# Antibody Fv variants against a Streptomyces AcrR family regulator

The target is an AcrR family transcriptional regulator from Streptomyces: MNREPRSDAVRNRQAILAAADELFARADGRTVSTDDVAAAAGVGKGTIFRAFGDRAGLLDALFERRAEGLRAEIIEAEGRNLGEGPQARVSGILRAVVRFKVANLSLVRAIEDAAGRRGSQSLFDSPPYRAVYRVLTEQIDSLPGPADRRMSSSWAAHVLLSAVRVDLLDHLLGEQMSAAELEEAVDALAQRLLPT

The starting Fv, numbered sequentially along each chain: VH: QITLKESGPTLVKPTQTLTLTCTVSGFSVTEYSVHWIRQPPGKALEWLGVIASNGNLKYNAAFMSRLTITKDNSKNQVVLTMNNMDPVDTATYYCARMRFFTQSFDYWGQGTLVTVSS VL: DIQMTQSPSSLSASVGDRVTITCKASQDIHNTLAWYQQKPGKAPKLLIYDASKRETGVPDRFSGSGYGTDFTFTISSLQPEDIATYFCQQGMLLTVTFGQGTKLEIK

Predicted structure:
Amino acid sequence: MNREPRSDAVRNRQAILAAADELFARADGRTVSTDDVAAAAGVGKGTIFRAFGDRAGLLDALFERRAEGLRAEIIEAEGRNLGEGPQARVSGILRAVVRFKVANLSLVRAIEDAAGRRGSQSLFDSPPYRAVYRVLTEQIDSLPGPADRRMSSSWAAHVLLSAVRVDLLDHLLGEQMSAAELEEAVDALAQRLLPT
Amino acid sequence: QITLKESGPTLVKPTQTLTLTCTVSGFSVTEYSVHWIRQPPGKALEWLGVIASNGNLKYNAAFMSRLTITKDNSKNQVVLTMNNMDPVDTATYYCARMRFFTQSFDYWGQGTLVTVSS
Amino acid sequence: DIQMTQSPSSLSASVGDRVTITCKASQDIHNTLAWYQQKPGKAPKLLIYDASKRETGVPDRFSGSGYGTDFTFTISSLQPEDIATYFCQQGMLLTVTFGQGTKLEIK
Repeated sequence: MNREPRSDAVRNRQAILAAADELFARADGRTVSTDDVAAAAGVGKGTIFRAFGDRAGLLDALFERRAEGLRAEIIEAEGRNLGEGPQARVSGILRAVVRFKVANLSLVRAIEDAAGRRGSQSLFDSPPYRAVYRVLTEQIDSLPGPADRRMSSSWAAHVLLSAVRVDLLDHLLGEQMSAAELEEAVDALAQRLLPT
Repeated sequence: QITLKESGPTLVKPTQTLTLTCTVSGFSVTEYSVHWIRQPPGKALEWLGVIASNGNLKYNAAFMSRLTITKDNSKNQVVLTMNNMDPVDTATYYCARMRFFTQSFDYWGQGTLVTVSS
Repeated sequence: DIQMTQSPSSLSASVGDRVTITCKASQDIHNTLAWYQQKPGKAPKLLIYDASKRETGVPDRFSGSGYGTDFTFTISSLQPEDIATYFCQQGMLLTVTFGQGTKLEIK
């Protein structure tokens, strides 16, 4: 019985993602190239580019498979801080982002590097960035505050996310800050930036 | 091959507890979140809740007092328990997998119709 | 909660017609919107994600557009097999809501 073209395309995409996931799991700080993924998946580079567009597209799809850890952390942060209000939930979300990025440095670095190479707007349009940005703006919008406050939730969310960019976190880890100290730093930032 | 399949009773009396099992194949419930969604006959889909890959939960506030979602990682199953059923709870119940960054459901079970009547 | 208002609730069209369905979100959801097809007695099938990207295997006649609060789903040339209910869905990381659906029939 002949296979339908749709089911062959779906199987190729899944095989490529599985190979990439294994390579990043074993990377231990090394760069994983598109050539490495093609070889591991048993396909040509052209097949990867047709399936994902470019390296950033492949990385975004791979990160989607891993992102359930981030969803779980964000759900936990909301639950822990329900009684403490939106500011505490923002801090909990930022702490969860720090923990997630530190646990997945190689992949997050690759994603943020790839997004930055496409131009200044590509980072802000990336699926990982948009997912957290949206949750942050929702929580910040629910904060009580004076009617004359000028800070927008959009600006505040971008500022907070800039403080957890992987290039900054990686640099600060190299200056011997611990993951726990990074979490405390973003918590302090959120407290100073957002109204009480 | 990725599949989800709902199983459980198709008829429940008012006030009774509904228990449905979603059996998952082709991926692990430790890798993806599984959601429960229902559809009353001829009406819109209603999201009930999610169990994340690590077991963390979020429920729709409208149902959270009656709703429990659990999972058994070794059986690759997710279980919905809904207390105090009422005739308005008559619906087709689905389990579905969600992709994180797109927030879209890429795979759905076939659904199971649960009728609540005396 | 983010509410999704979909219109029209029903639509009747001829084979070959261009069909347009809209969804409006009660607040900004950027491009985080999906469109589904549900045939009678079947589970929903994902057609469009990220407002405009076709799922693998979805025919080119299906398309989506929009950003922010206003979204459009289009079938460029209606086919007989496109008889179904179509609905939109938004998902914040923590909650999910669906549009009420548009029942599409062939004249």

None of these binders has been made or tested; their structures and binding outcomes are all predictions.

Trial 1. Heavy-chain F100Y produces weaker predicted binding than the starting design, which remains the current lead. In CDR-H3, F100 lies against target A67, L70, R71 and A131. The tyrosine variant cannot be placed reliably, but this largely nonpolar pocket may offer a hydroxyl neither room nor a partner.

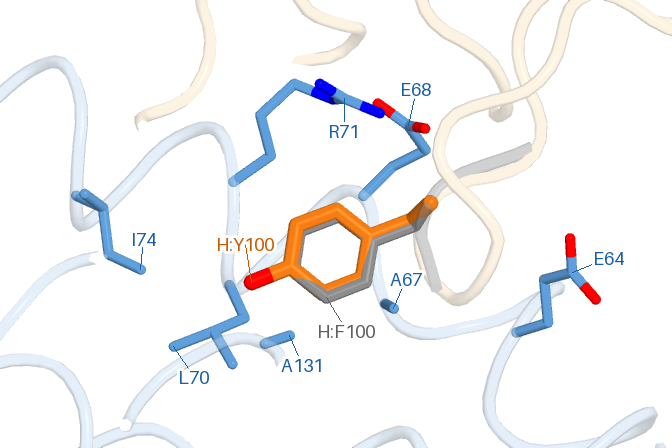
Heavy-chain F100Y laid onto the earlier pose near target A67, L70, R71 and A131, with the old side chain gray, the new one orange and target residues blue. These views use one predicted model apiece and draw its polar contacts as dashes; only those that persist from model to model count as bonds in the text.

Trial 2. The heavy-chain N56H variant is predicted to bind less strongly than the current lead. This CDR-H2 asparagine hydrogen-bonds to the backbone of target A72 and rests against I75. The variant has no dependable pose, so why histidine fares poorly here is unclear.

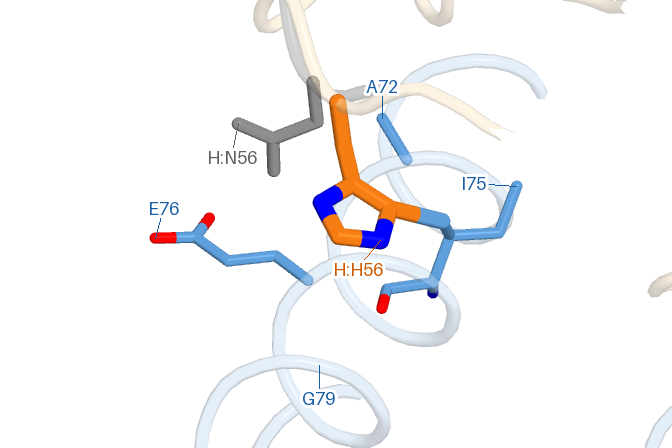
Heavy-chain N56H beside target A72, I75 and E76.

Trial 3. Given heavy-chain S53Q, binding is expected to fall short of the current lead's. S53, in CDR-H2, only grazes target E68 and G69. Glutamine may be too long to sit beside this helix, though its placement is uncertain.

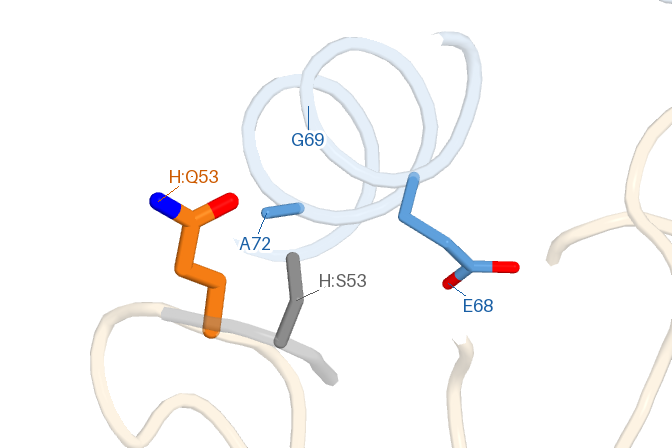
Heavy-chain S53Q laid onto the earlier pose, near target E68, G69 and A72.

Trial 4. Light-chain L94Y weakens predicted binding. The CDR-L3 leucine makes an aliphatic contact with target I74 and I75. No trustworthy pose emerges for tyrosine, whose larger, rigid side chain may fit that patch poorly.

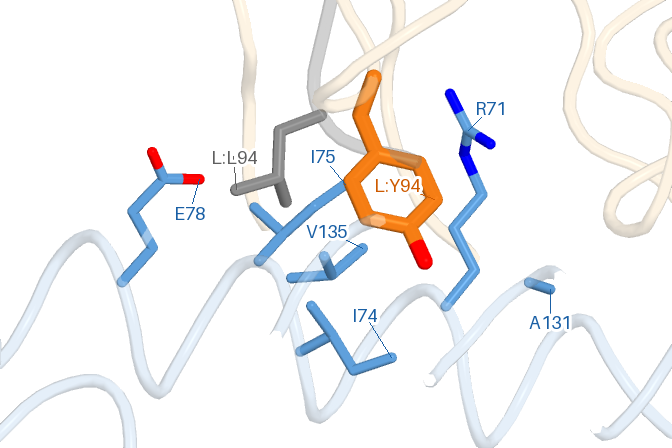
Light-chain L94Y near target I74, I75 and E78.

Trial 5. The light-chain L94F variant is modelled as binding less strongly than the current lead. It too lacks a reliable pose. Since phenylalanine has no hydroxyl, the ring itself seems a poorer match than leucine for target I74 and I75.

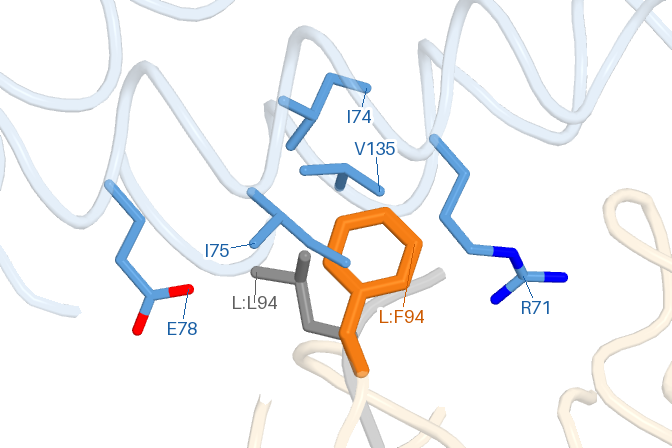
Light-chain L94F near target I74, I75 and E78.

Trial 6. With light-chain D50W, the Fv is expected to trail the current lead in binding. D50, in CDR-L2, forms a salt bridge with target R130. Tryptophan removes the charge and adds bulk, and without a settled pose those effects cannot be separated.

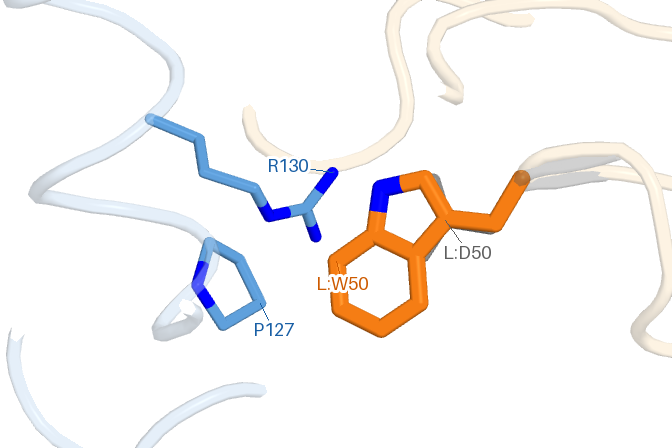
Light-chain D50W laid onto the earlier pose, near target P127 and R130.

Trial 7. Heavy-chain L57T/light-chain L93G produces tighter predicted binding and becomes the current lead. In CDR-H2, threonine skims target I75 just as leucine does. In CDR-L3, glycine gives up packing against target V135 and only brushes E138. Elsewhere, heavy-chain Y32 gains contact with target E68, and heavy-chain N56 loses its bond to the target A72 backbone. Glycine's flexibility may let the Fv settle differently, but neither substitution can be credited alone.

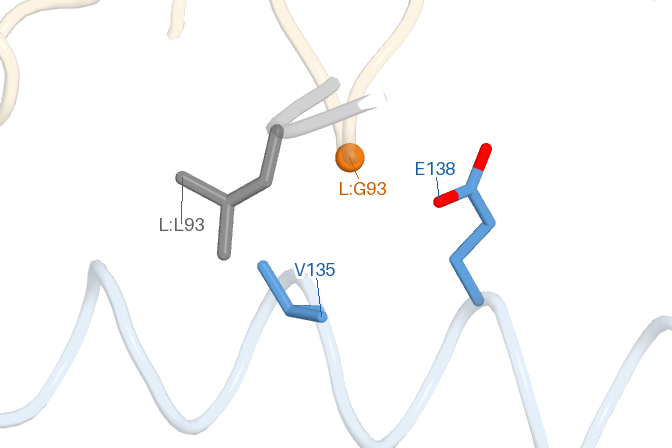
Light-chain L93G near target V135 and E138, with the old binder laid onto the new pose.

Trial 8. On this background, the heavy-chain N56H variant is predicted to bind far more strongly than the current lead, and replaces it. Both asparagine and histidine lie against target E76, so the visible changes are elsewhere. Heavy-chain N54 gains hydrogen bonds to target E76 and the A72 backbone, and the heavy-chain F101 backbone bonds to target E64. Light-chain D50 loses its salt bridge to target R130, and light-chain L94 its contact with target I75. The contrast with trial 2 shows that context matters: with N56's bond to target A72 already gone, replacing it may cost less.

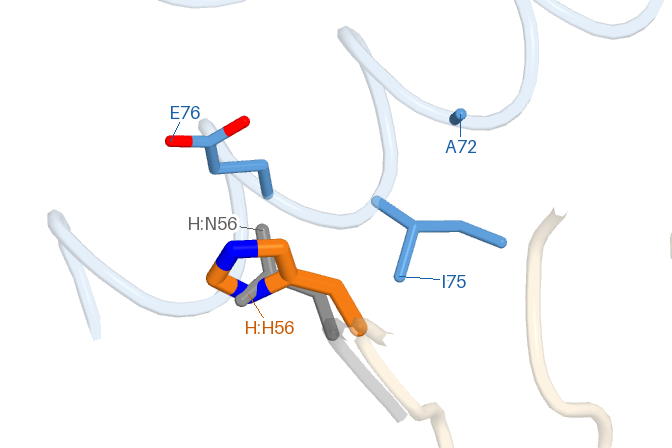
Heavy-chain N56H beside target A72, I75 and E76.

Trial 9. Given heavy-chain F100R/light-chain M92Y, binding is expected to fall far below the current lead's. F100 sits against target A67, R71 and A131, its backbone bonded to E64, while M92 in CDR-L3 meets target R134 and E138. The variant's pose is unresolved. A positive charge beside target R71 is a plausible liability, but the tyrosine could also contribute.

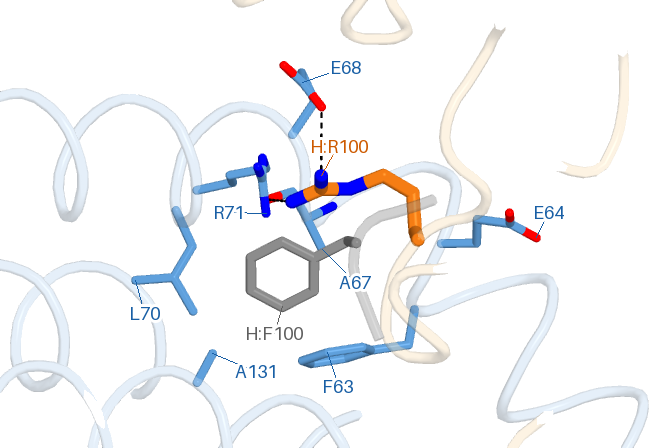
Heavy-chain F100R among target E64, A67, R71 and A131.

Trial 10. Heavy-chain F100Y/light-chain T32I yields much weaker predicted binding. Tyrosine again replaces the ring facing target A67, R71 and A131, while isoleucine in CDR-L1 lacks the hydroxyl that suits T32 to hydrogen bonding with target R134. No reliable pose results. F100Y is unfavorable alone in trial 1, but T32I's share is unknown.

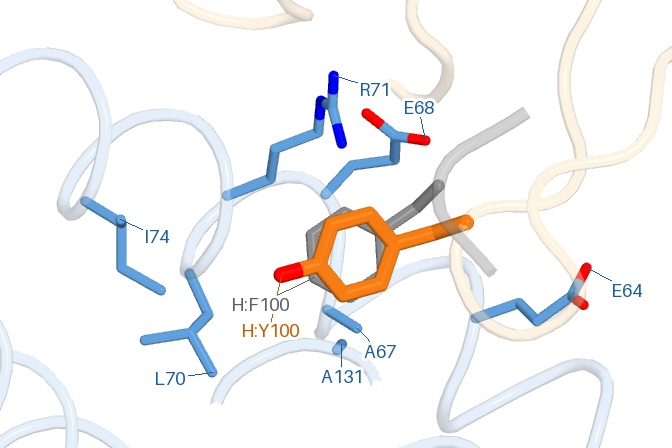
Heavy-chain F100Y among target A67, L70, R71 and A131.

Trial 11. The heavy-chain S53N/T102A variant is computed to bind about as strongly as the current lead, and is not kept. Asparagine, like serine, only brushes target E68, G69 and A72, and neither residue at CDR-H3 position 102 makes a lasting contact. Light-chain L94 regains target I75 without evident benefit.

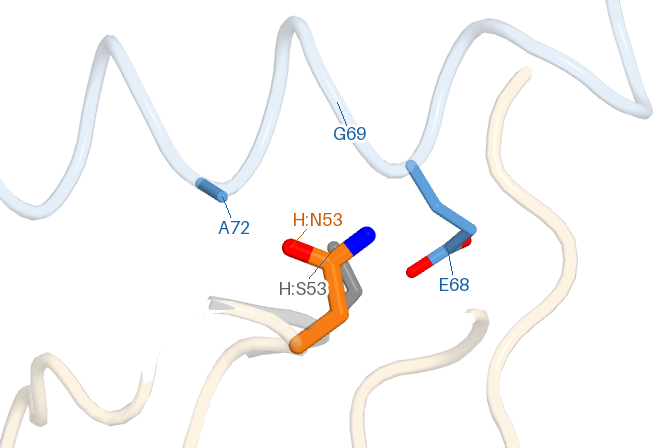
Heavy-chain S53N beside target E68, G69 and A72.

Trial 12. With heavy-chain F101L, the variant is expected to surpass the current lead in binding, and takes its place. This CDR-H3 leucine keeps phenylalanine's contacts with target F63, E64, P127 and P128, along with the backbone hydrogen bonds to E64 and R134. It also reaches target D60, and heavy-chain F100 now meets target F63. The smaller, branched side chain probably lets the loop seat more closely.

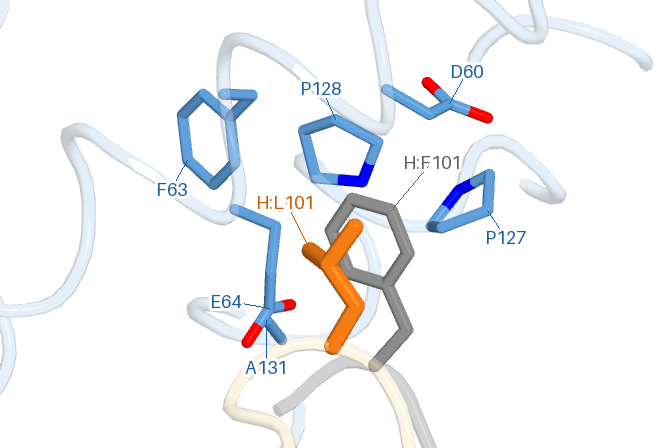
Heavy-chain F101L among target D60, F63, E64, P127 and P128.

Trial 13. Heavy-chain F100N gives weaker predicted binding. Asparagine keeps target A67 and the existing bond to E64, packs against E64 and E68, and adds a bond to the E64 backbone, but loses F63, R71 and A131. Target E68 also trades heavy-chain Y32 and S33 for heavy-chain S53. The new polar contacts apparently do not repay the loss of aromatic packing and the S33 bonds.

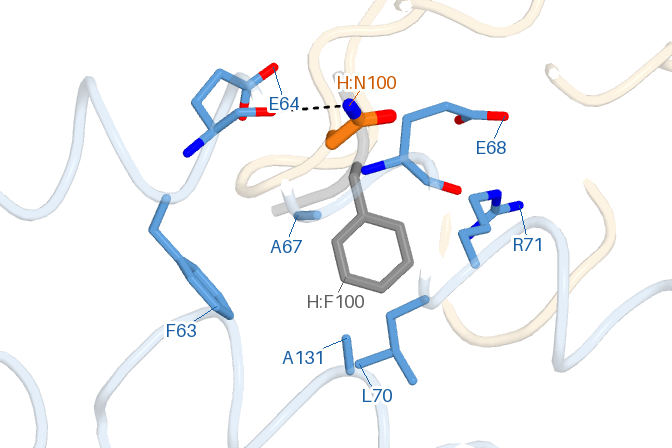
Heavy-chain F100N among target F63, E64, A67, E68 and R71.

Trial 14. The light-chain M92W variant is predicted to bind about as well as the current lead, which stays. Tryptophan retains methionine's contact with target R134, adds Y133 and hydrogen-bonds to T137. The contacts do not explain why these additions bring no gain.

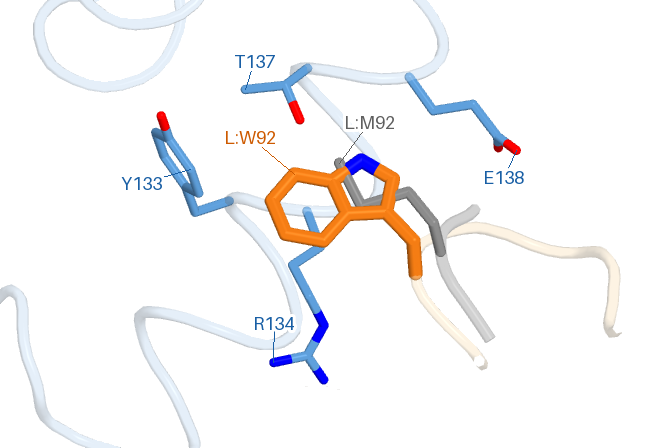
Light-chain M92W beside target Y133, R134, T137 and E138.

The best design overall carries heavy-chain N56H/L57T/F101L and light-chain L93G. Its interface is confidently modelled, and its predicted binding is far stronger than the starting design's: VH: QITLKESGPTLVKPTQTLTLTCTVSGFSVTEYSVHWIRQPPGKALEWLGVIASNGHTKYNAAFMSRLTITKDNSKNQVVLTMNNMDPVDTATYYCARMRFLTQSFDYWGQGTLVTVSS VL: DIQMTQSPSSLSASVGDRVTITCKASQDIHNTLAWYQQKPGKAPKLLIYDASKRETGVPDRFSGSGYGTDFTFTISSLQPEDIATYFCQQGMGLTVTFGQGTKLEIK

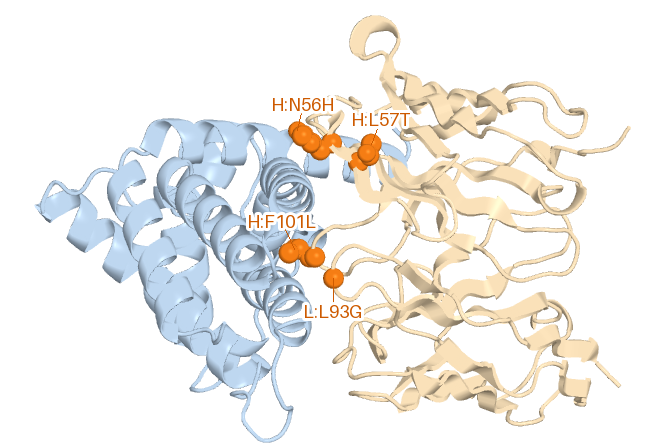
The final complex, with the target pale blue, the binder pale orange and side chains that differ from the start as orange spheres.

For this target, the predictions favor a hydrophobic CDR-H3 tip, with phenylalanine at heavy-chain 100 against target F63, A67, R71 and A131, and leucine at heavy-chain 101 against target D60, F63, P127 and P128. Polar contacts surround it: the loop's backbone bonds to target E64, heavy-chain S33 to target E68 and R71, and light-chain T32 to target R134. In CDR-H2, N54 bonds to target A72 and E76, and K58 pairs with target E78. Histidine is preferred at heavy-chain 56, but only on the background carrying heavy-chain T57 and light-chain G93.

The predictions also favor keeping leucine at light-chain 94, beside target I74, and a short side chain at heavy-chain 53. They argue against polar replacements at heavy-chain 100, aromatic rings at light-chain 94 and tryptophan at light-chain 50, while tryptophan at light-chain 92 is tolerated without benefit.